# Minibinder variants against adenosylmethionine decarboxylase

The target is adenosylmethionine decarboxylase from Bacteroidota.

Target sequence: MYNPGTHLIVSLVSDQQELLNSYEQFKTFTNHLIATHHLKMLGAVYHNFSPAGYTGVVCLSESHISIHTWPEHGLINMDIYLSNYERSNDDTVNKLYESYLDFFKAAVRELHTIKR

Starting binder: SEEEERARRDDEALELLIEYYERRKERYGDPGAQKVLDALREIRREREEARREGRPPKPLDVSESFVEALRAAQ

Modelled complex:
């Protein structure tokens, strides 16, 4: 029986400028989350823009996490997609989302949930 | 050199990722794929600008095994 995965498309607002300026703390936190939830990371691409802001694309087995920040607007755009191909991940998607809200100390600007 | 080899690996991974998300957008109508594509293309533009200005592009955090996985996903 096919169980469509959960894709969260989220826009967050945060005043935590250090966390929005460069990717290093986000990368460390994300690696810990991936390990904590026993997800399999294939690899990631991270890039810091000048003078501030970053992009990350984290590829997981049949899944992904992506982020882009605009520190000048206090804005974070994220995509969190976990497939249910190997196991059920719907609870994990929500736990990741809640972890990122706490990490950024963020308010939610927009949240869209897609099953696919 | 190692620096040149790393830059080529980074460029390859970037292009493979752009192609991957282009296919996801086209095939599945993935609404998040456009945002990821915009970000990846911005990275590509910044790397091209760095080279044009005679600066080495910033390293991306990419392993050789990740590049191999991206090639296989074609």
């Amino acid at each position: 029986m096919y169980n469509p995965g959960t894709h969260l498309i989220v826009s967050l607002v945060s005043d935590q400028q250090e966390l929005l300026n460069s990717y290093e703390q986000f990368k460390t936190f994300t690696n810990h989350l991936i390990a904590t939830h026993h997800l399999k990371m294939l690899g990631a691409v991270y890039h810091n823009f000048s003078p501030a802001g970053y992009t990350g694309v984290v590829c997981l087995s049949e899944s992904h996490i992506s982020i882009h920040t605009w520190p000048e607007h206090g804005l974070i755009n994220m995509d969190i997609y976990l497939s249910n191909y190997e196991r059920s991940n719907d609870d994990t998607v929500n736990k990741l989302y809640e972890s990122y809200l706490d990490f950024f100390k963020a308010a939610v600007r927009e949240l869209h949930t897609i099953k696919r | 050199s190692e620096e040149e080899e790393r830059a080529r690996r980074d460029d390859e991974a970037l292009e493979l990722l752009i192609e991957y998300y282009e296919r996801r957008k086209e095939r599945y109508g993935d609404p998040g794929a456009q945002k990821v594509l915009d970000a990846l293309r911005e990275i590509r533009r910044e790397r091209e600008e760095a080279r044009r200005e005679g600066r080495p592009p910033k390293p991306l955090d990419v392993s050789e095994s990740f590049v191999e996985a991206l090639r296989a996903a074609q």

All structures and effects on binding described here are computational predictions, not measurements.

## Trial 1: Tyr21→Phe + Ala39→Arg

In the starting binder, the first parent, Tyr21 in helix 1 touches target His64, and Ala39 in helix 2 touches target Thr55. The variant is predicted to bind far more strongly and becomes the parent. Phe21 now meets target Val57, while Arg39 lies against target Phe49, Thr55, His68 and Trp70 and hydrogen-bonds to Thr55 and the Thr69 backbone. Arginine plausibly fills space that alanine leaves empty, although neither mutation is tested alone.

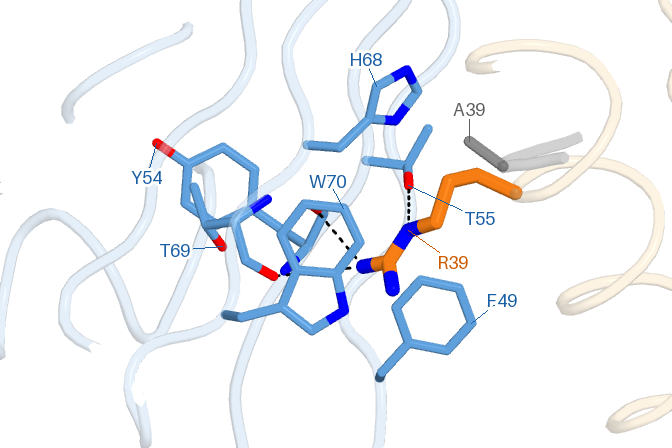
Ala39→Arg, with the old side chain gray, the new one orange, and target residues including Phe49, Thr55 and Trp70 blue. These views use one predicted model apiece and draw its polar contacts as dashes; a bond that most other predictions lack is treated as absent in the text.

## Trial 2: Arg24→Thr + Pro31→Asn

Binder Arg24 in helix 1 sits near the like-charged target Arg116, and loop residue Pro31 rests on target His7, Ile9, Ile114 and Arg116. Predicted affinity declines sharply, so the parent stays. No reliable binding pose emerges. Losing proline's rigidity and packing may outweigh any relief of charge repulsion.

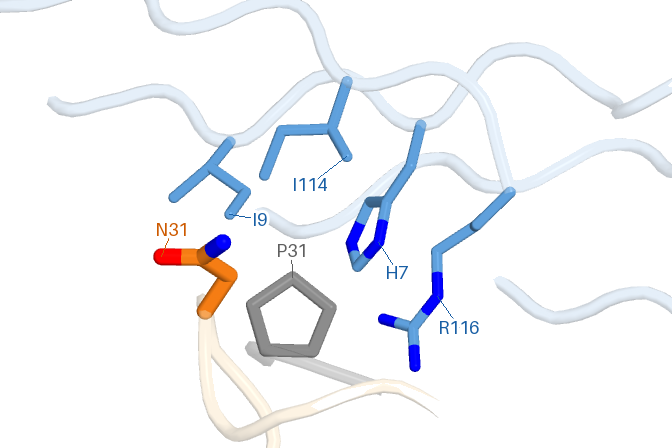
Pro31→Asn with target His7, Ile9, Ile114 and Arg116.

## Trial 3: Phe21→Tyr + Glu42→Ala

Binder Phe21 contacts target Val57, and Glu42 in helix 2 contacts target Phe49. The computed effect is inconsequential, and the parent is retained. Both new side chains only graze the target. Tolerance of tyrosine suggests that Arg39 supplies most of the gain in trial 1.

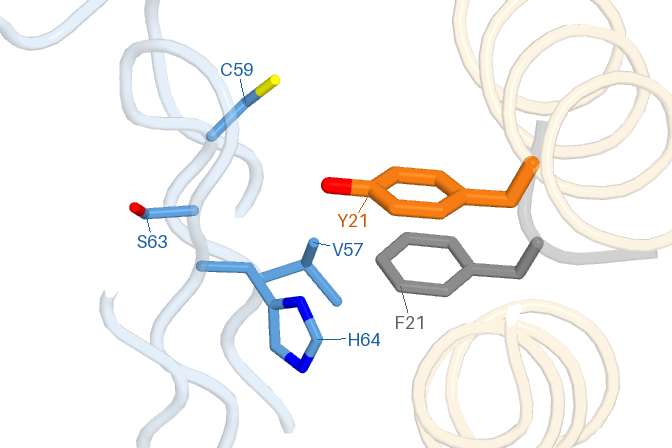
Phe21→Tyr with target Val57, Cys59, Ser63 and His64.

## Trial 4: Gly32→Gln + Val36→Thr + Ile43→Ser

Binder Gly32 in the loop and Val36 in helix 2 make only glancing contacts, while Ile43 sits against target His47 and Phe49. This combination loses heavily in predicted binding and is dropped. Gln32 reaches target Ile9 and Asp79, and Thr36 and Ser43 hydrogen-bond to target His68 and His47, respectively. The pose shifts, and binder Asp30 loses its salt bridge to target Arg116. The new polar contacts may be poor substitutes for nonpolar bulk.

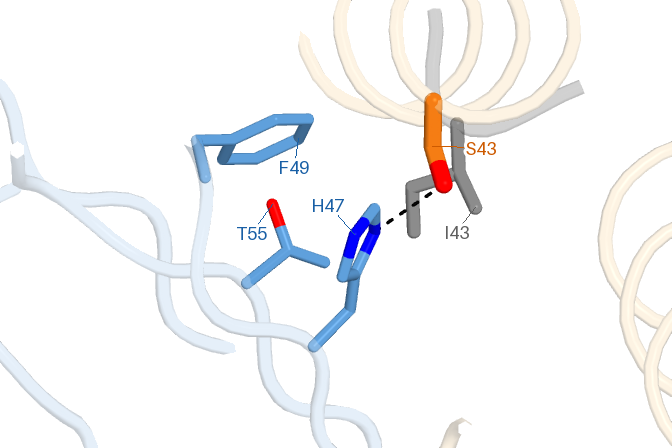
Ile43→Ser with target His47, Phe49 and Thr55.

## Trial 5: Arg39→Asn + Leu60→Phe

Binder Arg39 spans target Phe49, Thr55, His68 and Trp70, and the binder's loop residue Leu60 touches target Val45. Predicted binding goes down steeply, leaving the parent unchanged. Phe60 keeps the same partner, whereas Asn39 hydrogen-bonds to target Thr55 and His68 but misses Phe49 and Trp70. Its shorter reach is a likely cause.

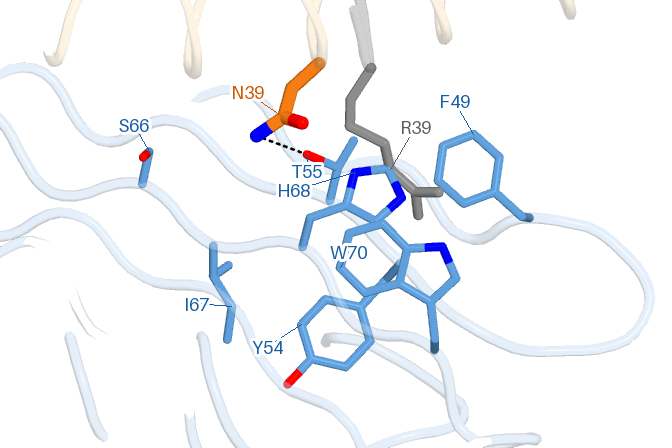
Arg39→Asn with target Phe49, Thr55, His68 and Trp70.

## Trial 6: Lys35→Thr + Asp61→Phe

Binder Lys35 in helix 2 only brushes the target. Loop residue Asp61 forms a salt bridge with target Lys27, a hydrogen bond with Tyr23 and a backbone pairing with Tyr46. The variant is expected to bind far less strongly than the parent and is discarded. It cannot be placed confidently, perhaps because phenylalanine cannot replace the carboxylate's polar interactions.

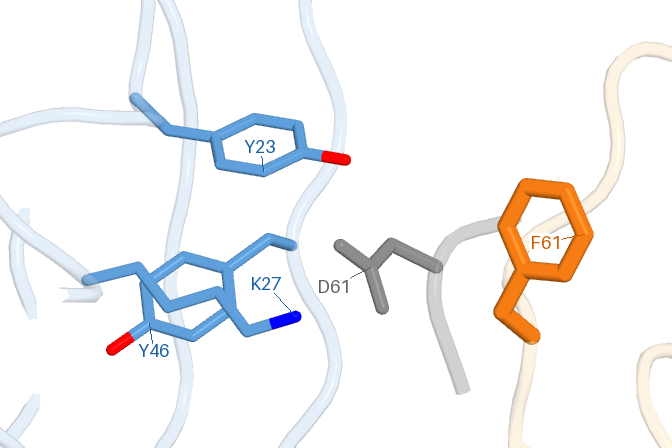
Asp61→Phe with target Tyr23, Lys27 and Tyr46.

## Trial 7: Tyr28→Arg + Glu42→Ala + Ser63→Asp

In the binder's loops, Tyr28 grazes target Arg116 and Ser63 has no stable partner; binder Glu42 touches target Phe49. Modelled affinity improves greatly, and this variant becomes the parent. The new residues' own contacts do not explain this: Arg28 has none that persists, while Ala42 and Asp63 merely skim target Phe49 and Ala44.

Elsewhere, binder Phe21 gains target Cys59, Lys35 gains target Ile9, and Arg24 hydrogen-bonds to the target Ser63 backbone. In this parent, Arg39 bonds to target Ser66 and the Asn77 backbone and forms a salt bridge with Asp79. The benefit may therefore be indirect.

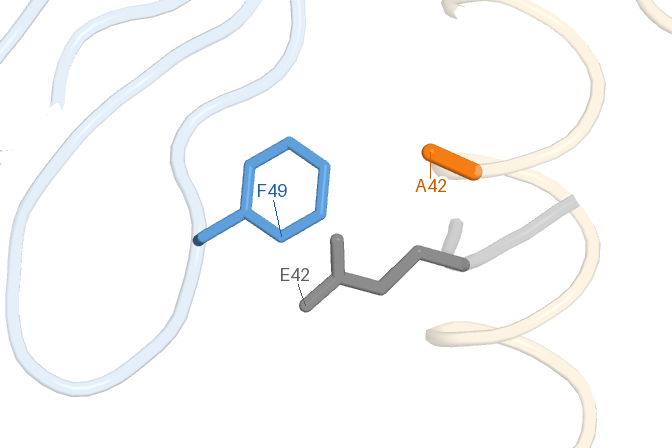
Glu42→Ala with target Phe49.

## Trial 8: Ala33→Thr + Arg39→Lys + Phe66→Tyr

Binder Ala33 brushes target His64, Arg39 engages target Ser66, Asn77 and Asp79, and Phe66 in helix 3 covers target Leu42, Gly43, Ala44 and Cys59. The mutations are computed to be highly detrimental and are not kept. Thr33 grazes target Arg116. Lys39 retains the salt bridge but loses the backbone bond, and Tyr66 leaves target Ala44 and Cys59 for Met41. Both lysine's more limited hydrogen bonding and a hydroxyl on a nonpolar patch could contribute.

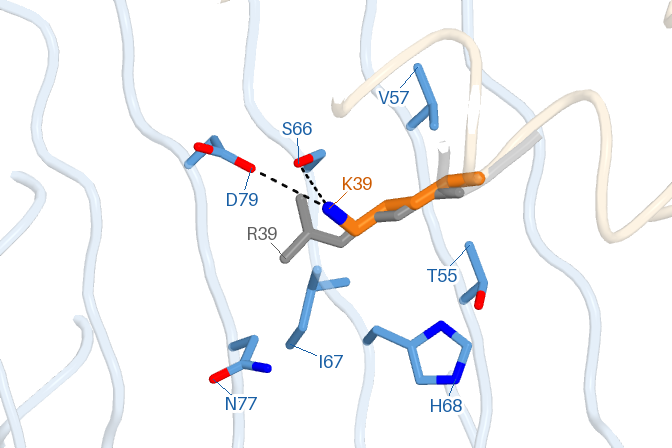
Arg39→Lys with target Thr55, Ser66, Asn77 and Asp79.

## Trial 9: Arg24→Asn + Pro31→Trp + Phe66→Asn

Binder Arg24 bonds to the backbone of target Leu60 and Ser63, Pro31 touches target Tyr81 and Arg116, and Phe66 covers its nonpolar patch. In predicted binding, the variant loses to the parent by a wide margin. Asn24 disengages, Trp31 meets target Ile9 and Ile114, and Asn66 retains only target Gly43. Both asparagines are probably too small to preserve the original interactions.

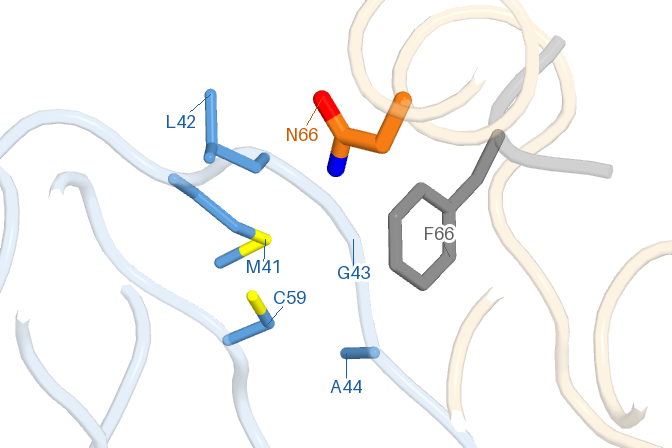
Phe66→Asn with target Leu42, Gly43, Ala44 and Cys59.

## Trial 10: Phe21→Asp + Lys58→Arg + Asp61→Ala

Binder Phe21 rests on target Val57 and Cys59, loop residue Lys58 runs along target Asn48, Phe49 and Ser50, and Asp61 pairs with target Lys27. Computed binding falls sharply, and the parent stands. The pose is too uncertain to interpret, but placing a charge on nonpolar surface and deleting a salt bridge are both plausible costs.

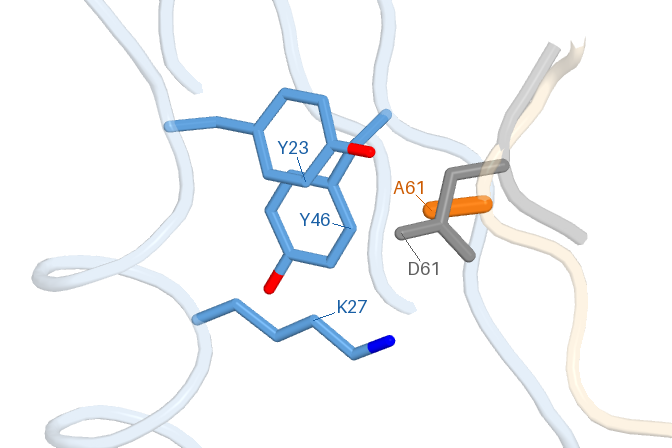
Asp61→Ala with target Tyr23, Lys27 and Tyr46.

## Trial 11: Arg39→Val + Ile43→Thr

Binder Arg39 pairs with target Asp79, and Ile43, one helical turn away, contacts target His47, Phe49 and Thr55. The variant is predicted to bind far more weakly and is set aside. No dependable pose results. Shortening both side chains may remove much of the grip of helix 2.

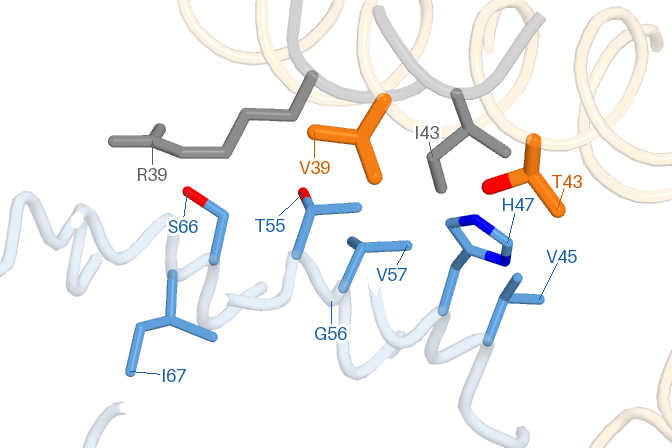
Arg39→Val + Ile43→Thr with target His47, Thr55 and Ser66.

## Trial 12: Val36→Asn + Arg39→Tyr + Glu46→Ile

Along binder helix 2, Val36 touches target Val57 and His64, Arg39 pairs with target Asp79, and Glu46 bonds to the target Ser50 backbone. Predicted affinity declines, so the parent remains. In a shifted pose, Asn36 hydrogen-bonds to target Ser66, His68 and Asp79, Tyr39 bonds to target Trp70, and Ile46 touches only target Phe49. These contacts apparently fail to repay the lost salt bridge and backbone bonds.

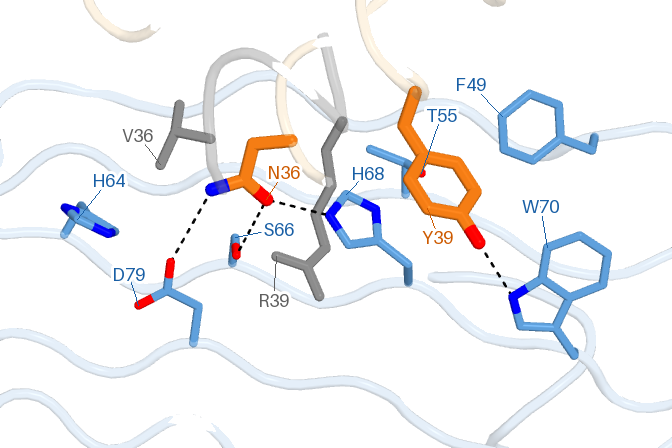
Arg39→Tyr + Val36→Asn with target Ser66, His68, Trp70 and Asp79.

## Trial 13: Pro31→Asp + Lys35→Ile + Val36→Asp

Binder Pro31 contacts target Tyr81 and Arg116, Lys35 target Ile9 and Asp79, and Val36 target Val57 and His64. The modelled effect is detrimental, and the mutations are dropped. The pose shifts, Asp31 loses steady contact, and Ile35 meets target His68 and Asn77. Asp36 hydrogen-bonds to target Ser66 and His68 but lies near Asp79, where repulsion may offset those bonds.

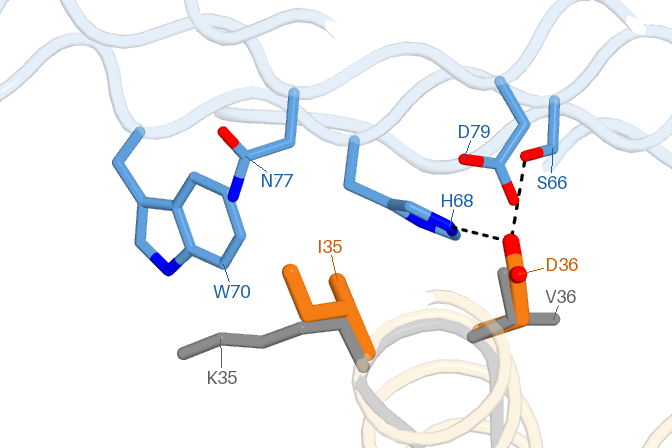
Val36→Asp + Lys35→Ile with target Ser66, His68, Asn77 and Asp79, the old binder overlaid on the new pose.

## Trial 14: Tyr20→Met + Lys35→Asn + Lys58→His

Binder Tyr20 in helix 1 touches target Cys59, Lys35 touches target Ile9 and Asp79, and Lys58 hydrogen-bonds to target Ser50 and the Phe49 backbone. This set loses heavily in predicted binding and is not adopted. Met20 keeps target Cys59 and Asn35 bonds to target Asp79, but His58 has no lasting contact. Histidine probably lacks the reach needed here.

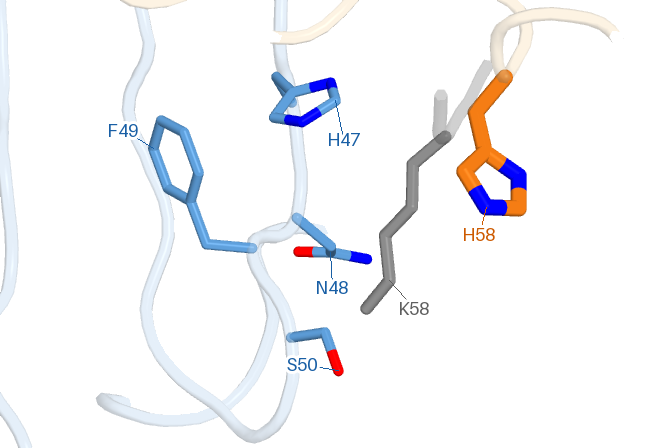
Lys58→His with target His47, Asn48, Phe49 and Ser50.

## Trial 15: Glu26→Arg + Arg39→Tyr + Lys58→Glu

Binder Glu26 in helix 1 has no steady partner, whereas Arg39 engages target Asp79 and Lys58 target Ser50. Expected binding goes down, and the parent is kept. Arg26 stays unengaged, Tyr39 rests on target Thr55 and His68 without hydrogen bonds, and Glu58 only skims target His47. Lost polar bonds at binder positions 39 and 58 are the likely cause.

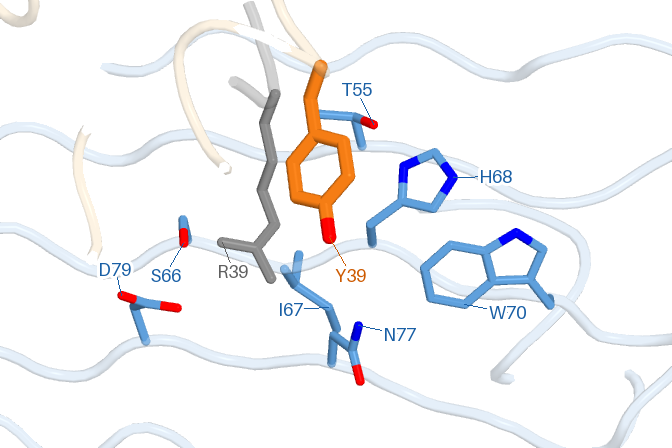
Arg39→Tyr with target Thr55, Ser66, His68 and Asp79.

## Trial 16: Asp61→Thr + Phe66→Glu

Binder Asp61 engages target Tyr23, Lys27 and Tyr46, and Phe66 covers target Leu42, Gly43, Ala44 and Cys59. The variant is predicted to bind far less strongly than the parent. Thr61 retains only packing against target Tyr23, and Glu66 only against target Gly43, suggesting that a polar anchor and a hydrophobic one weaken together.

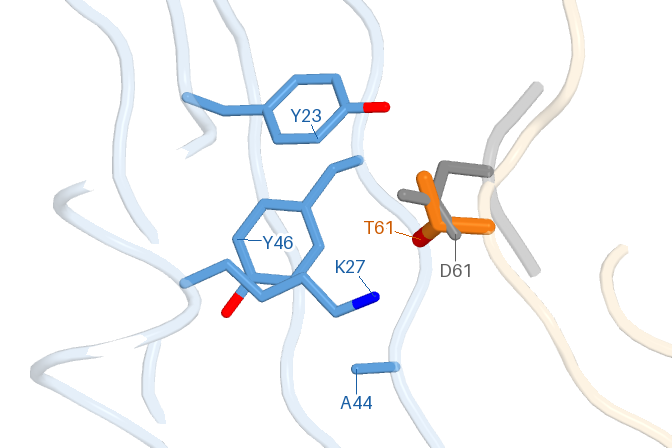
Asp61→Thr with target Tyr23, Lys27, Ala44 and Tyr46.

## Final design: Tyr21→Phe + Tyr28→Arg + Ala39→Arg + Glu42→Ala + Ser63→Asp

The best design is the trial 7 variant, which also carries the trial 1 mutations. Its interface is confidently modelled, and its predicted binding far exceeds that of the start.

Final binder: SEEEERARRDDEALELLIEYFERRKERRGDPGAQKVLDRLRAIRREREEARREGRPPKPLDVDESFVEALRAAQ

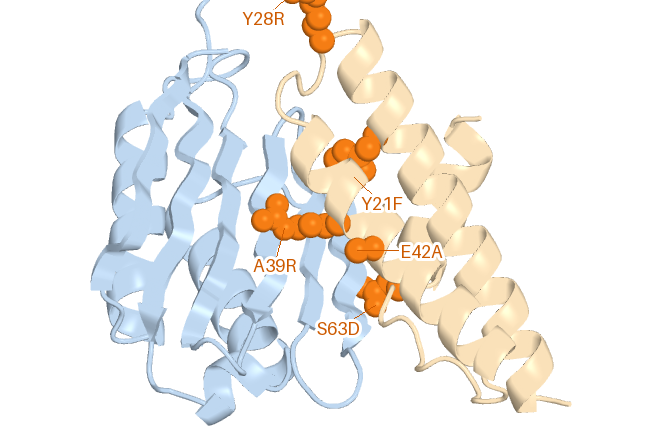
The final complex, with the target pale blue, the binder pale orange and side chains that differ from the start as orange spheres.

Because mutations are tested in groups, preferences at single positions are inferences. The predictions most consistently favor arginine at binder position 39, which reaches target Ser66, Asn77 and Asp79; every variant replacing it fares worse, even with lysine. They also favor a long cation, Lys58, beside target Phe49 and Ser50, and a carboxylate, Asp61, beside target Tyr23 and Lys27. Nonpolar support comes from binder Phe66 on the patch around target Gly43, and from binder Val36, Ile43 and Pro31. Binder Arg24 appears worth keeping for its backbone bonds, while position 21 tolerates phenylalanine or tyrosine and position 42 accepts alanine.

The predictions disfavor shortening or neutralizing the charged anchors, placing an acid near target Asp79, and exchanging hydrophobic contacts for polar ones, even when new hydrogen bonds form.